Tuning a helical minibinder against a nucleotide hydrolase

The starting design is a 75-residue minibinder that lays two helices across strands and neighbouring loops of its target, an oxidized purine nucleoside triphosphate hydrolase from the DPANN group. All structures and outcomes here are computed, not measured.

Target sequence: MDRPTKQATLCVICNEDEILLAMKKRGFGVGKYNGFGGKVNPGETIEEAVVRELEEESGLCAKVEDVQKVAELDFYFPYKPEWDQTVHVYLVRKYSGVPHETDEMAFEWFTRDTIPYDRMWDDDKYWLPLVLAGKKVEATFIFKEVQGESRVDYKDIKLKE

Starting binder: QRTFPGGMTLKEYIAQQMEEFERRVDEIEEKRAELERRRAAGGGPATEELAASLERDEAELIALFRYIQNLFKEA

The predicted pose of the binder on its target:
Amino acid sequence: MDRPTKQATLCVICNEDEILLAMKKRGFGVGKYNGFGGKVNPGETIEEAVVRELEEESGLCAKVEDVQKVAELDFYFPYKPEWDQTVHVYLVRKYSGVPHETDEMAFEWFTRDTIPYDRMWDDDKYWLPLVLAGKKVEATFIFKEVQGESRVDYKDIKLKE
Amino acid sequence: QRTFPGGMTLKEYIAQQMEEFERRVDEIEEKRAELERRRAAGGGPATEELAASLERDEAELIALFRYIQNLFKEA
């Protein structure tokens, strides 16, 4: 199957017991939690995009050599194919700075047992527990639209060594 | 422009293909669960046949997905 041409990053800040997620405080999608990320710009590596997006969105700084790739996710949206993308997922344990809450964004730490999957993108519950357990993941997700929401319709999840 | 079986519109035909896609996904999930149960119980030649059948089903599903994706481009 031809892979999506759009490339994006997602990183999850973590310590031994917790992960840091961001949440929109207002506007469309308020209350939805996510990691940090965005599209990869021309001329930058995936890892460069990870650290750039992390700083832009949270103010946290990490070094390229300190980010750990843990998943590669291919997303397909038949009803909105312009959203098709490959997301490169990283864990970041080593960073500096303090995240700055704004009128638009809040940041919250969650233990593994308190991660709010029902307030996150529908795919997260299928792969995030695996990477937090130390697994490497390659996955394909095909979404359907249900009442304006994107929900996982098909998933193929492969563990890597 | 294009006509579909039974005089369906493109929108109606896409909906029908999406229903078939979901039906096949359910069948694949049932096979995955059965395969896992058989491997936990020790496996064997019948288990490997089920695994091969599952691989074929997954390939066919991806082909159907590509077909549906192309139908959406026509809409």

On the binder's first helix, Phe21 rests against target Ile142, Asp153 and Tyr154, and Val25 also meets that tyrosine. Binder Glu22, Glu29 and Arg32 form salt bridges with target Lys144, Lys155 and Asp156, respectively. On the second helix, Phe65 nestles among target Met1, Tyr76, Pro78 and Ile142, while binder Arg66 and Gln69 supply hydrogen bonds. Each step makes changes to the baseline, the best binder so far.

Step 1 changes Glu22 to Arg, Leu61 to Ile and Gln69 to Tyr. Think of this set as a predicted downgrade to binding. In the baseline, these positions meet target Lys144, Tyr154 and Asp84, respectively. The variant cannot be placed reliably on the target, so its contacts are unknown.

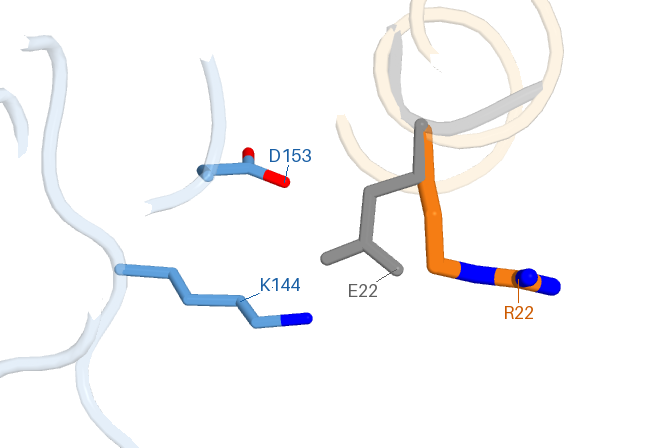
Glu22 to Arg is overlaid on the baseline pose, with the old side chain gray, the new one orange, and target Lys144 and Asp153 blue. Only one of the repeated predictions is pictured each time, with dashes for its possible hydrogen bonds; the description keeps to bonds found in a majority of the models.

Step 2 looks at Glu22 to Arg alone. The predicted call is reduced binding. No dependable pose emerges, but reversing the charge plausibly turns attraction to target Lys144 into repulsion, even with the acidic target Asp153 nearby.

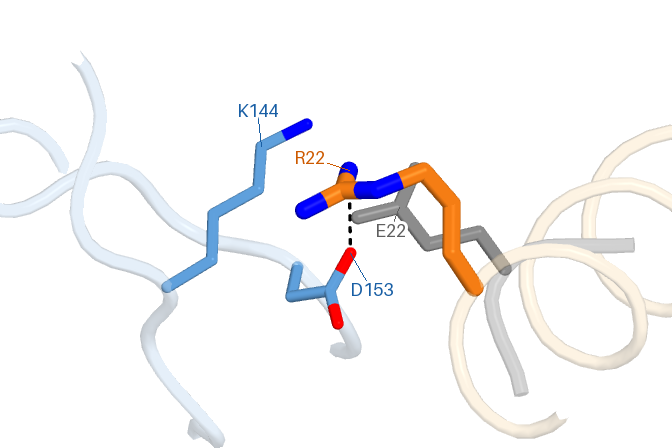
Glu22 to Arg is shown beside target Lys144 and Asp153.

Step 3 evaluates Glu22 to Ala, Phe65 to Tyr, Arg66 to Lys and Phe72 to Tyr. This binder is expected to bind more weakly than the baseline. Its placement is uncertain, though alanine cannot keep the bridge to target Lys144, and the tyrosines bring hydroxyls to largely nonpolar contacts.

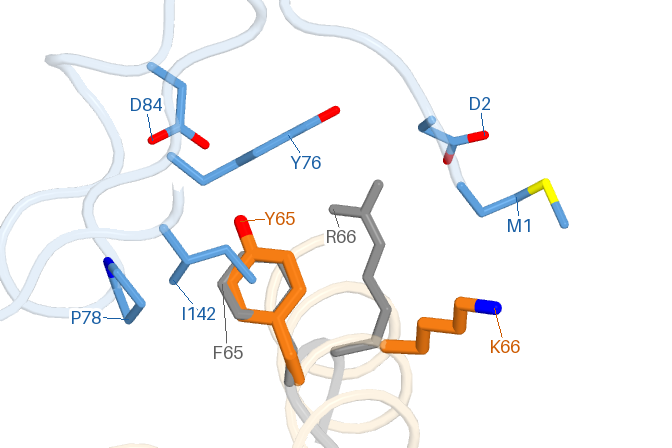
Phe65 to Tyr and Arg66 to Lys appear with target Met1, Asp2, Tyr76 and Ile142.

In step 4, Val25 to Arg is examined. Modelled binding is diminished. Valine lies against target Tyr154, and without a trustworthy pose for the arginine variant, the contacts cannot explain the loss.

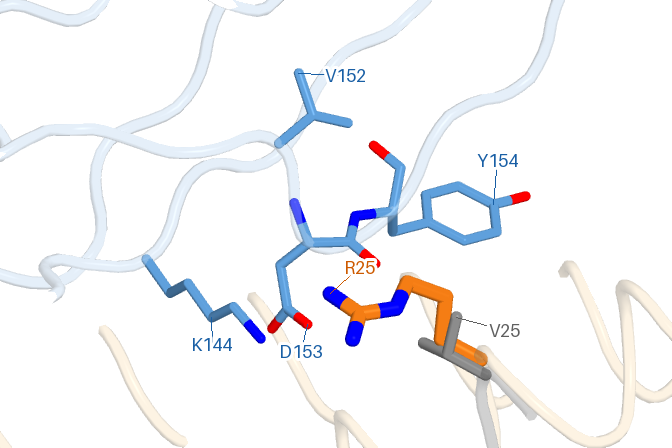
Val25 to Arg is overlaid near target Lys144, Asp153 and Tyr154.

For step 5, think of Phe21 to Tyr as a predicted downgrade. The complex is unresolved, but the only addition is a hydroxyl, which may be hard to accommodate where the ring meets target Ile142, Asp153 and Tyr154.

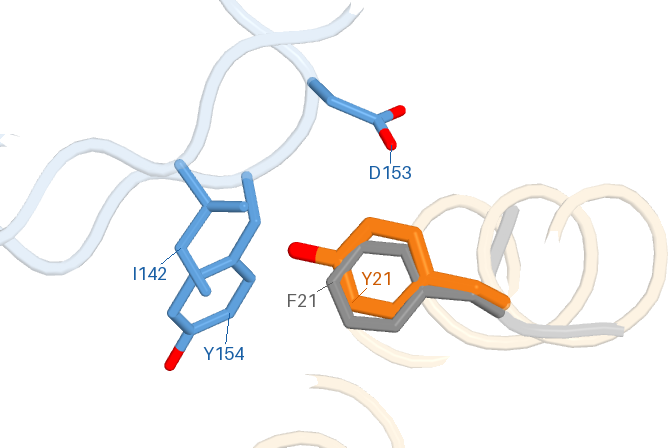
Phe21 to Tyr is overlaid near target Ile142, Asp153 and Tyr154.

Step 6 looks at Phe21 to Val, Glu58 to Gln and Gln69 to Tyr. The prediction is reduced binding, with no settled pose. Shrinking binder Phe21 could leave a gap, and tyrosine may not reproduce glutamine's hydrogen bond to target Asp84.

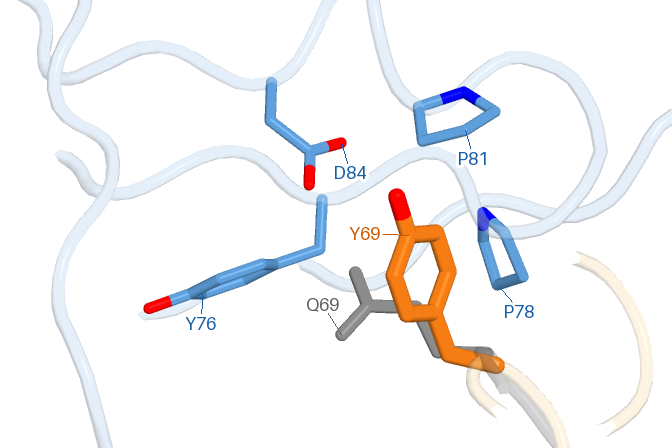
Gln69 to Tyr is overlaid near target Pro78, Pro81 and Asp84.

Step 7 evaluates Glu58 to Met, Phe65 to Tyr, Arg66 to Val and Gln69 to Arg. Computed binding is weaker than the baseline's. The new contacts are unclear, but valine's side chain cannot replace arginine's hydrogen bond to the backbone of target Asp2.

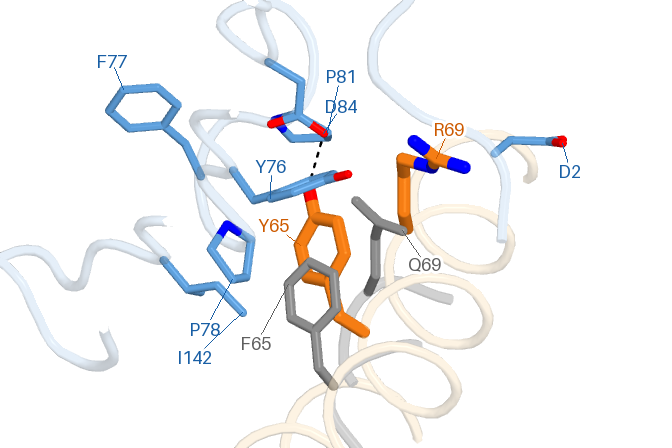
Phe65 to Tyr and Gln69 to Arg appear with target Tyr76, Pro78, Asp84 and Ile142.

Step 8 examines Glu22 to Trp, Val25 to Leu, Phe65 to Lys and Gln69 to Arg. Predicted binding is diminished, and the binder finds no convincing position. One possible cost is putting a charged lysine into the hydrophobic patch around target Ile142.

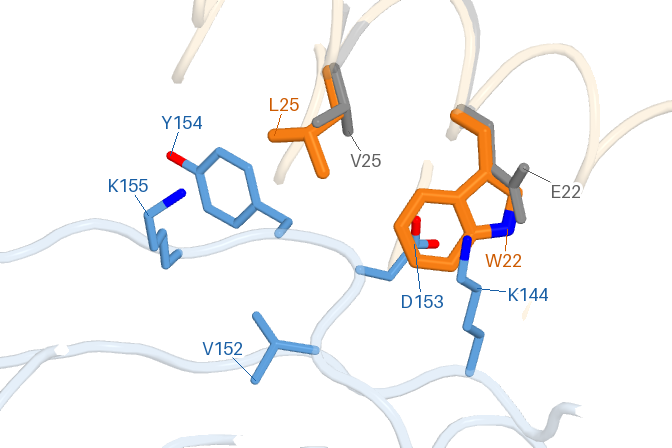
Glu22 to Trp and Val25 to Leu are overlaid near target Lys144, Asp153 and Tyr154.

Step 9 changes Glu22 to Asp, Leu61 to Tyr and Phe72 to Tyr. Think of these as a computed downgrade. With the pose in doubt, we can only suppose that aspartate reaches target Lys144 less easily, or that the tyrosines fit poorly.

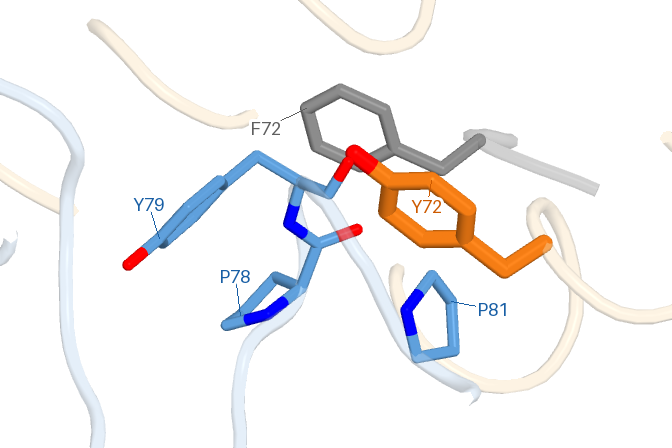
Phe72 to Tyr is shown beside target Pro78, Tyr79 and Pro81.

Step 10 looks at Phe21 to Tyr, Arg32 to Gln and Glu58 to Leu. The predicted call is reduced binding, without a reliable placement. The set repeats the unfavorable change of step 5 and removes the charge that pairs with target Asp156.

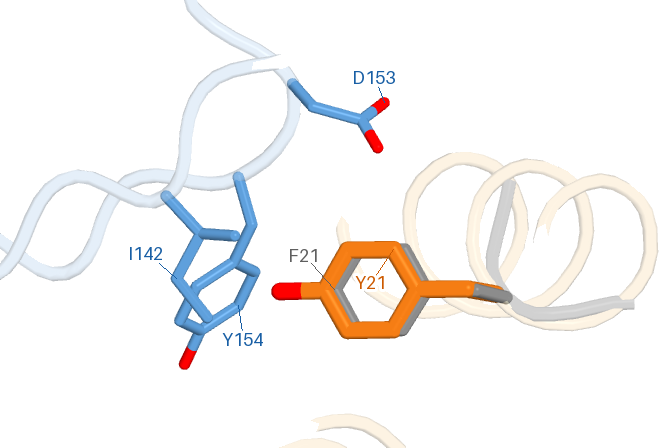
Phe21 to Tyr is overlaid beside target Ile142, Asp153 and Tyr154.

Step 11 evaluates Glu22 to Arg, Glu29 to Leu, Arg66 to Glu and Phe72 to Asn. This binder is expected to bind more weakly, so the starting design remains the baseline. No clear pose results, perhaps partly because target Lys144 and Lys155 lose their acidic partners.

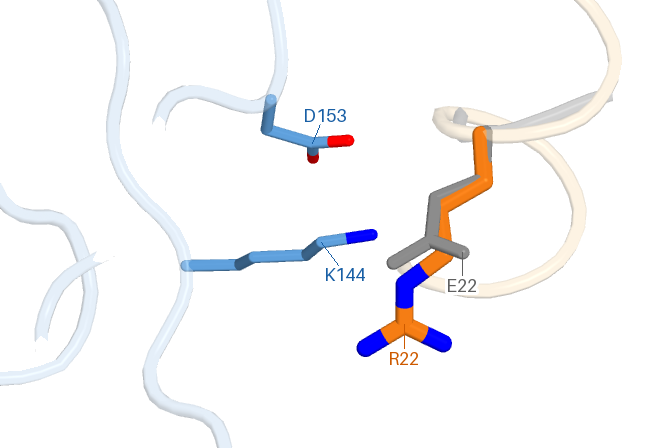
Glu22 to Arg is overlaid near target Lys144 and Asp153.

Step 12 examines Ile62 to Met, Phe65 to Val, Phe72 to Val and Lys73 to Met. Predicted binding is greatly enhanced, and this becomes the baseline. Where Ile62 touched only target Met1, methionine also reaches target Tyr76 and Ile142. Binder Val65 keeps just the Ile142 contact, suggesting that the flexible methionine takes over surface vacated by the ring.

Binder Val72 keeps target Tyr79 and trades Pro78 for Pro81, which binder Met73 grazes. Elsewhere, binder Glu22 stops packing against target Asp153, and binder Glu29 loses its salt bridge. No single change can take the credit.

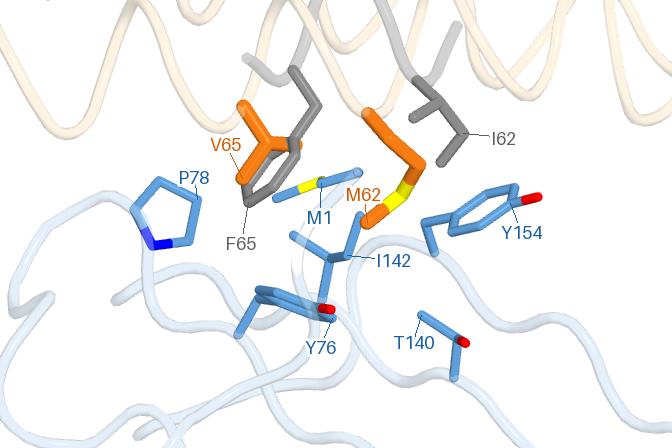
Phe65 to Val and Ile62 to Met appear with target Met1, Tyr76, Pro78 and Ile142.

Step 13 changes Glu22 to Tyr, Arg66 to Thr, Gln69 to Asp and Val72 to Leu. Think of this as a large predicted downgrade. Baseline Gln69 hydrogen bonds to target Asp84 and the backbone of target Phe77. Aspartate might repel that acid instead, though there is no credible pose to confirm it.

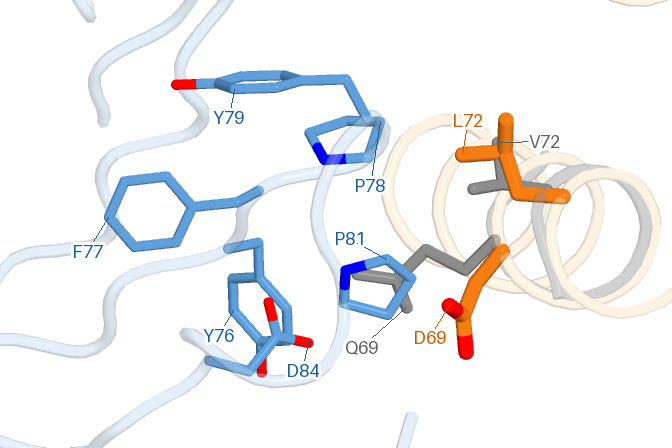
Gln69 to Asp and Val72 to Leu are overlaid near target Phe77, Tyr79, Pro81 and Asp84.

Step 14 looks at Arg66 to Asp. The prediction is sharply reduced binding, with uncertain placement. Arginine lies along target Met1 and hydrogen bonds to the backbone of target Asp2. A short, negative side chain probably does neither.

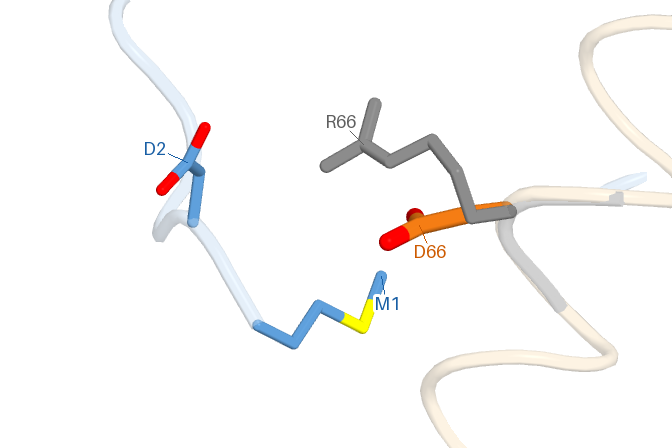
Arg66 to Asp is overlaid near target Met1 and Asp2.

Step 15 evaluates Val25 to Arg on the current baseline. This binder is predicted to bind more strongly, and the change is kept. Arginine preserves contact with target Tyr154 and adds a salt bridge and a backbone hydrogen bond to target Asp153, apparently outweighing the nearby positive charge of target Lys144. The same change lost in step 4, so its value seems to depend on the remodelled second helix.

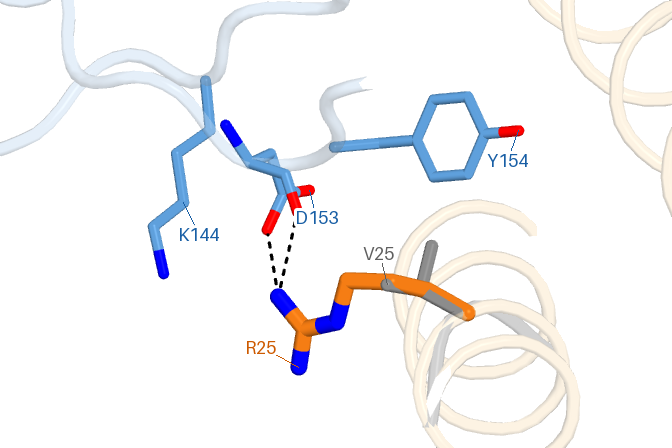
Val25 to Arg is shown beside target Lys144, Asp153 and Tyr154.

In step 16, Arg32 to Tyr is examined. Modelled binding is greatly diminished. Arginine bridges to target Asp156 and hydrogen bonds to target Tyr154 and the Lys155 backbone. Tyrosine makes no lasting contact, presumably because it lacks the charge and flexibility for that network.

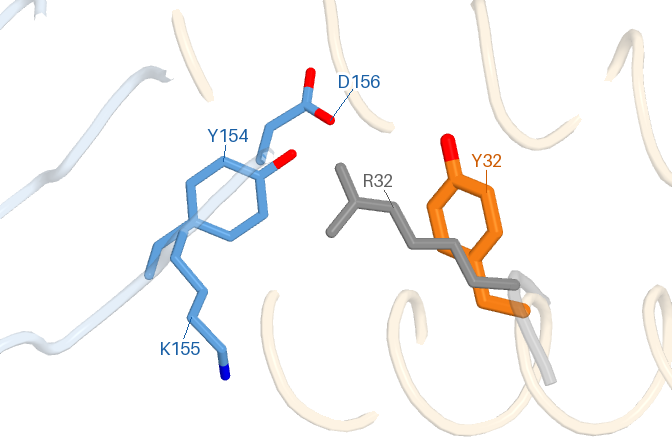
Arg32 to Tyr is shown beside target Tyr154, Lys155 and Asp156.

Step 17 changes Leu61 to Gln, Ala63 to Leu and Arg66 to Phe. Think of them as a steep predicted downgrade, with no secure pose. Likely costs are a polar group against target Tyr154 and loss of the hydrogen bond to target Asp2. Binder Ala63 has no steady contact to lose.

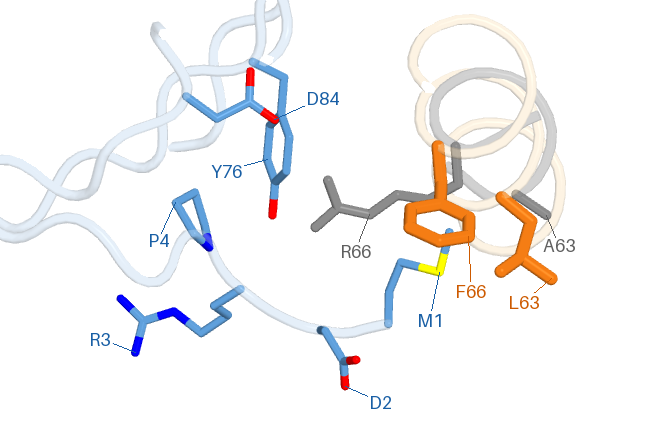
Arg66 to Phe and Ala63 to Leu are overlaid near target Met1, Asp2 and Asp84.

Step 18 looks at Met18 to Glu, Glu58 to Lys and Tyr67 to Ile. The predicted call is enhanced binding, and all three join the baseline. Binder Glu58 sat near the like charge of target Asp156, whereas lysine forms a salt bridge with it. This is the likeliest explanation, since neither of the other new residues holds a target contact, but it is not tested alone. The gain comes despite binder Glu22 losing its bridge to target Lys144.

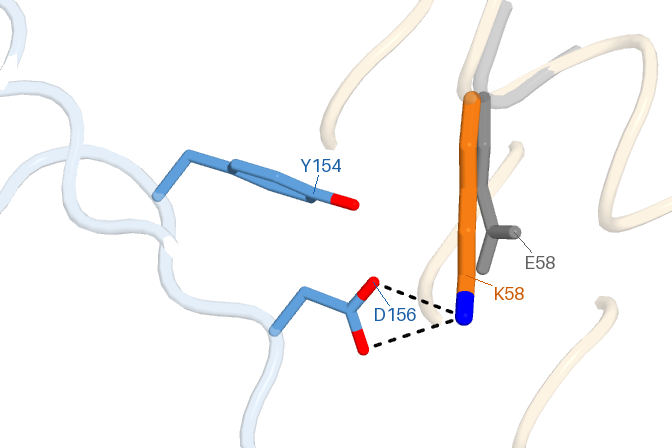
Glu58 to Lys is shown beside target Tyr154 and Asp156.

Step 19 evaluates Ala15 to Val, Arg25 to Val and Val65 to Leu. This binder is expected to bind about as strongly as the baseline, which stays. Leucine adds contact with target Met1, Tyr76 and Pro78, while binder position 25 gives up its bridge to target Asp153, so gain and loss may cancel. Binder position 15 remains off the interface.

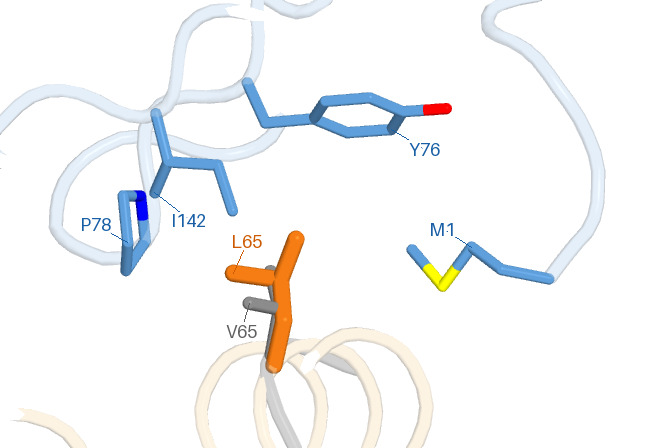
Val65 to Leu is shown beside target Met1, Tyr76, Pro78 and Ile142.

The best design comes from step 18 and is predicted to bind far better than the start, in a well-defined pose. It carries Met18 to Glu, Val25 to Arg, Glu58 to Lys, Ile62 to Met, Phe65 to Val, Tyr67 to Ile, Phe72 to Val and Lys73 to Met.

Final binder: QRTFPGGMTLKEYIAQQEEEFERRRDEIEEKRAELERRRAAGGGPATEELAASLERDKAELMALVRIIQNLVMEA

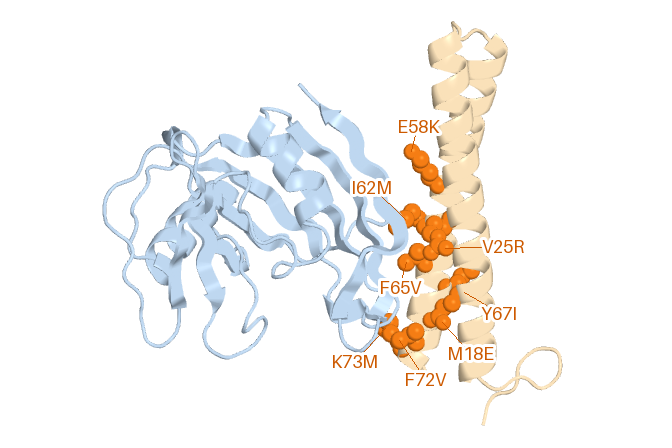
The final complex shows the target pale blue and the binder pale orange, with side chains that differ from the start as orange spheres.

Against this target, the predictions favor a hydrophobic center edged with matched charges. Binder Phe21, Met62 and Val65 gather around target Ile142, binder Ile28 and Leu61 cover target Tyr154, and binder Val72 and Met73 meet target Tyr79 and Pro81. Positive side chains at binder positions 25 and 58 complement target Asp153 and Asp156, although Arg25 helps only after the second helix is repacked. Binder Arg66 and Gln69 provide hydrogen bond donors for the target's Asp2 backbone and Asp84.

The predictions disfavor aspartate at binder position 66 and tyrosine at 32, even though Arg32 is not among the final pose's main contacts. In the starting design, they also disfavor tyrosine at 21 and arginine at 22. Every set replacing binder Gln69 fares worse, so keeping it is prudent, although no step isolates its contribution.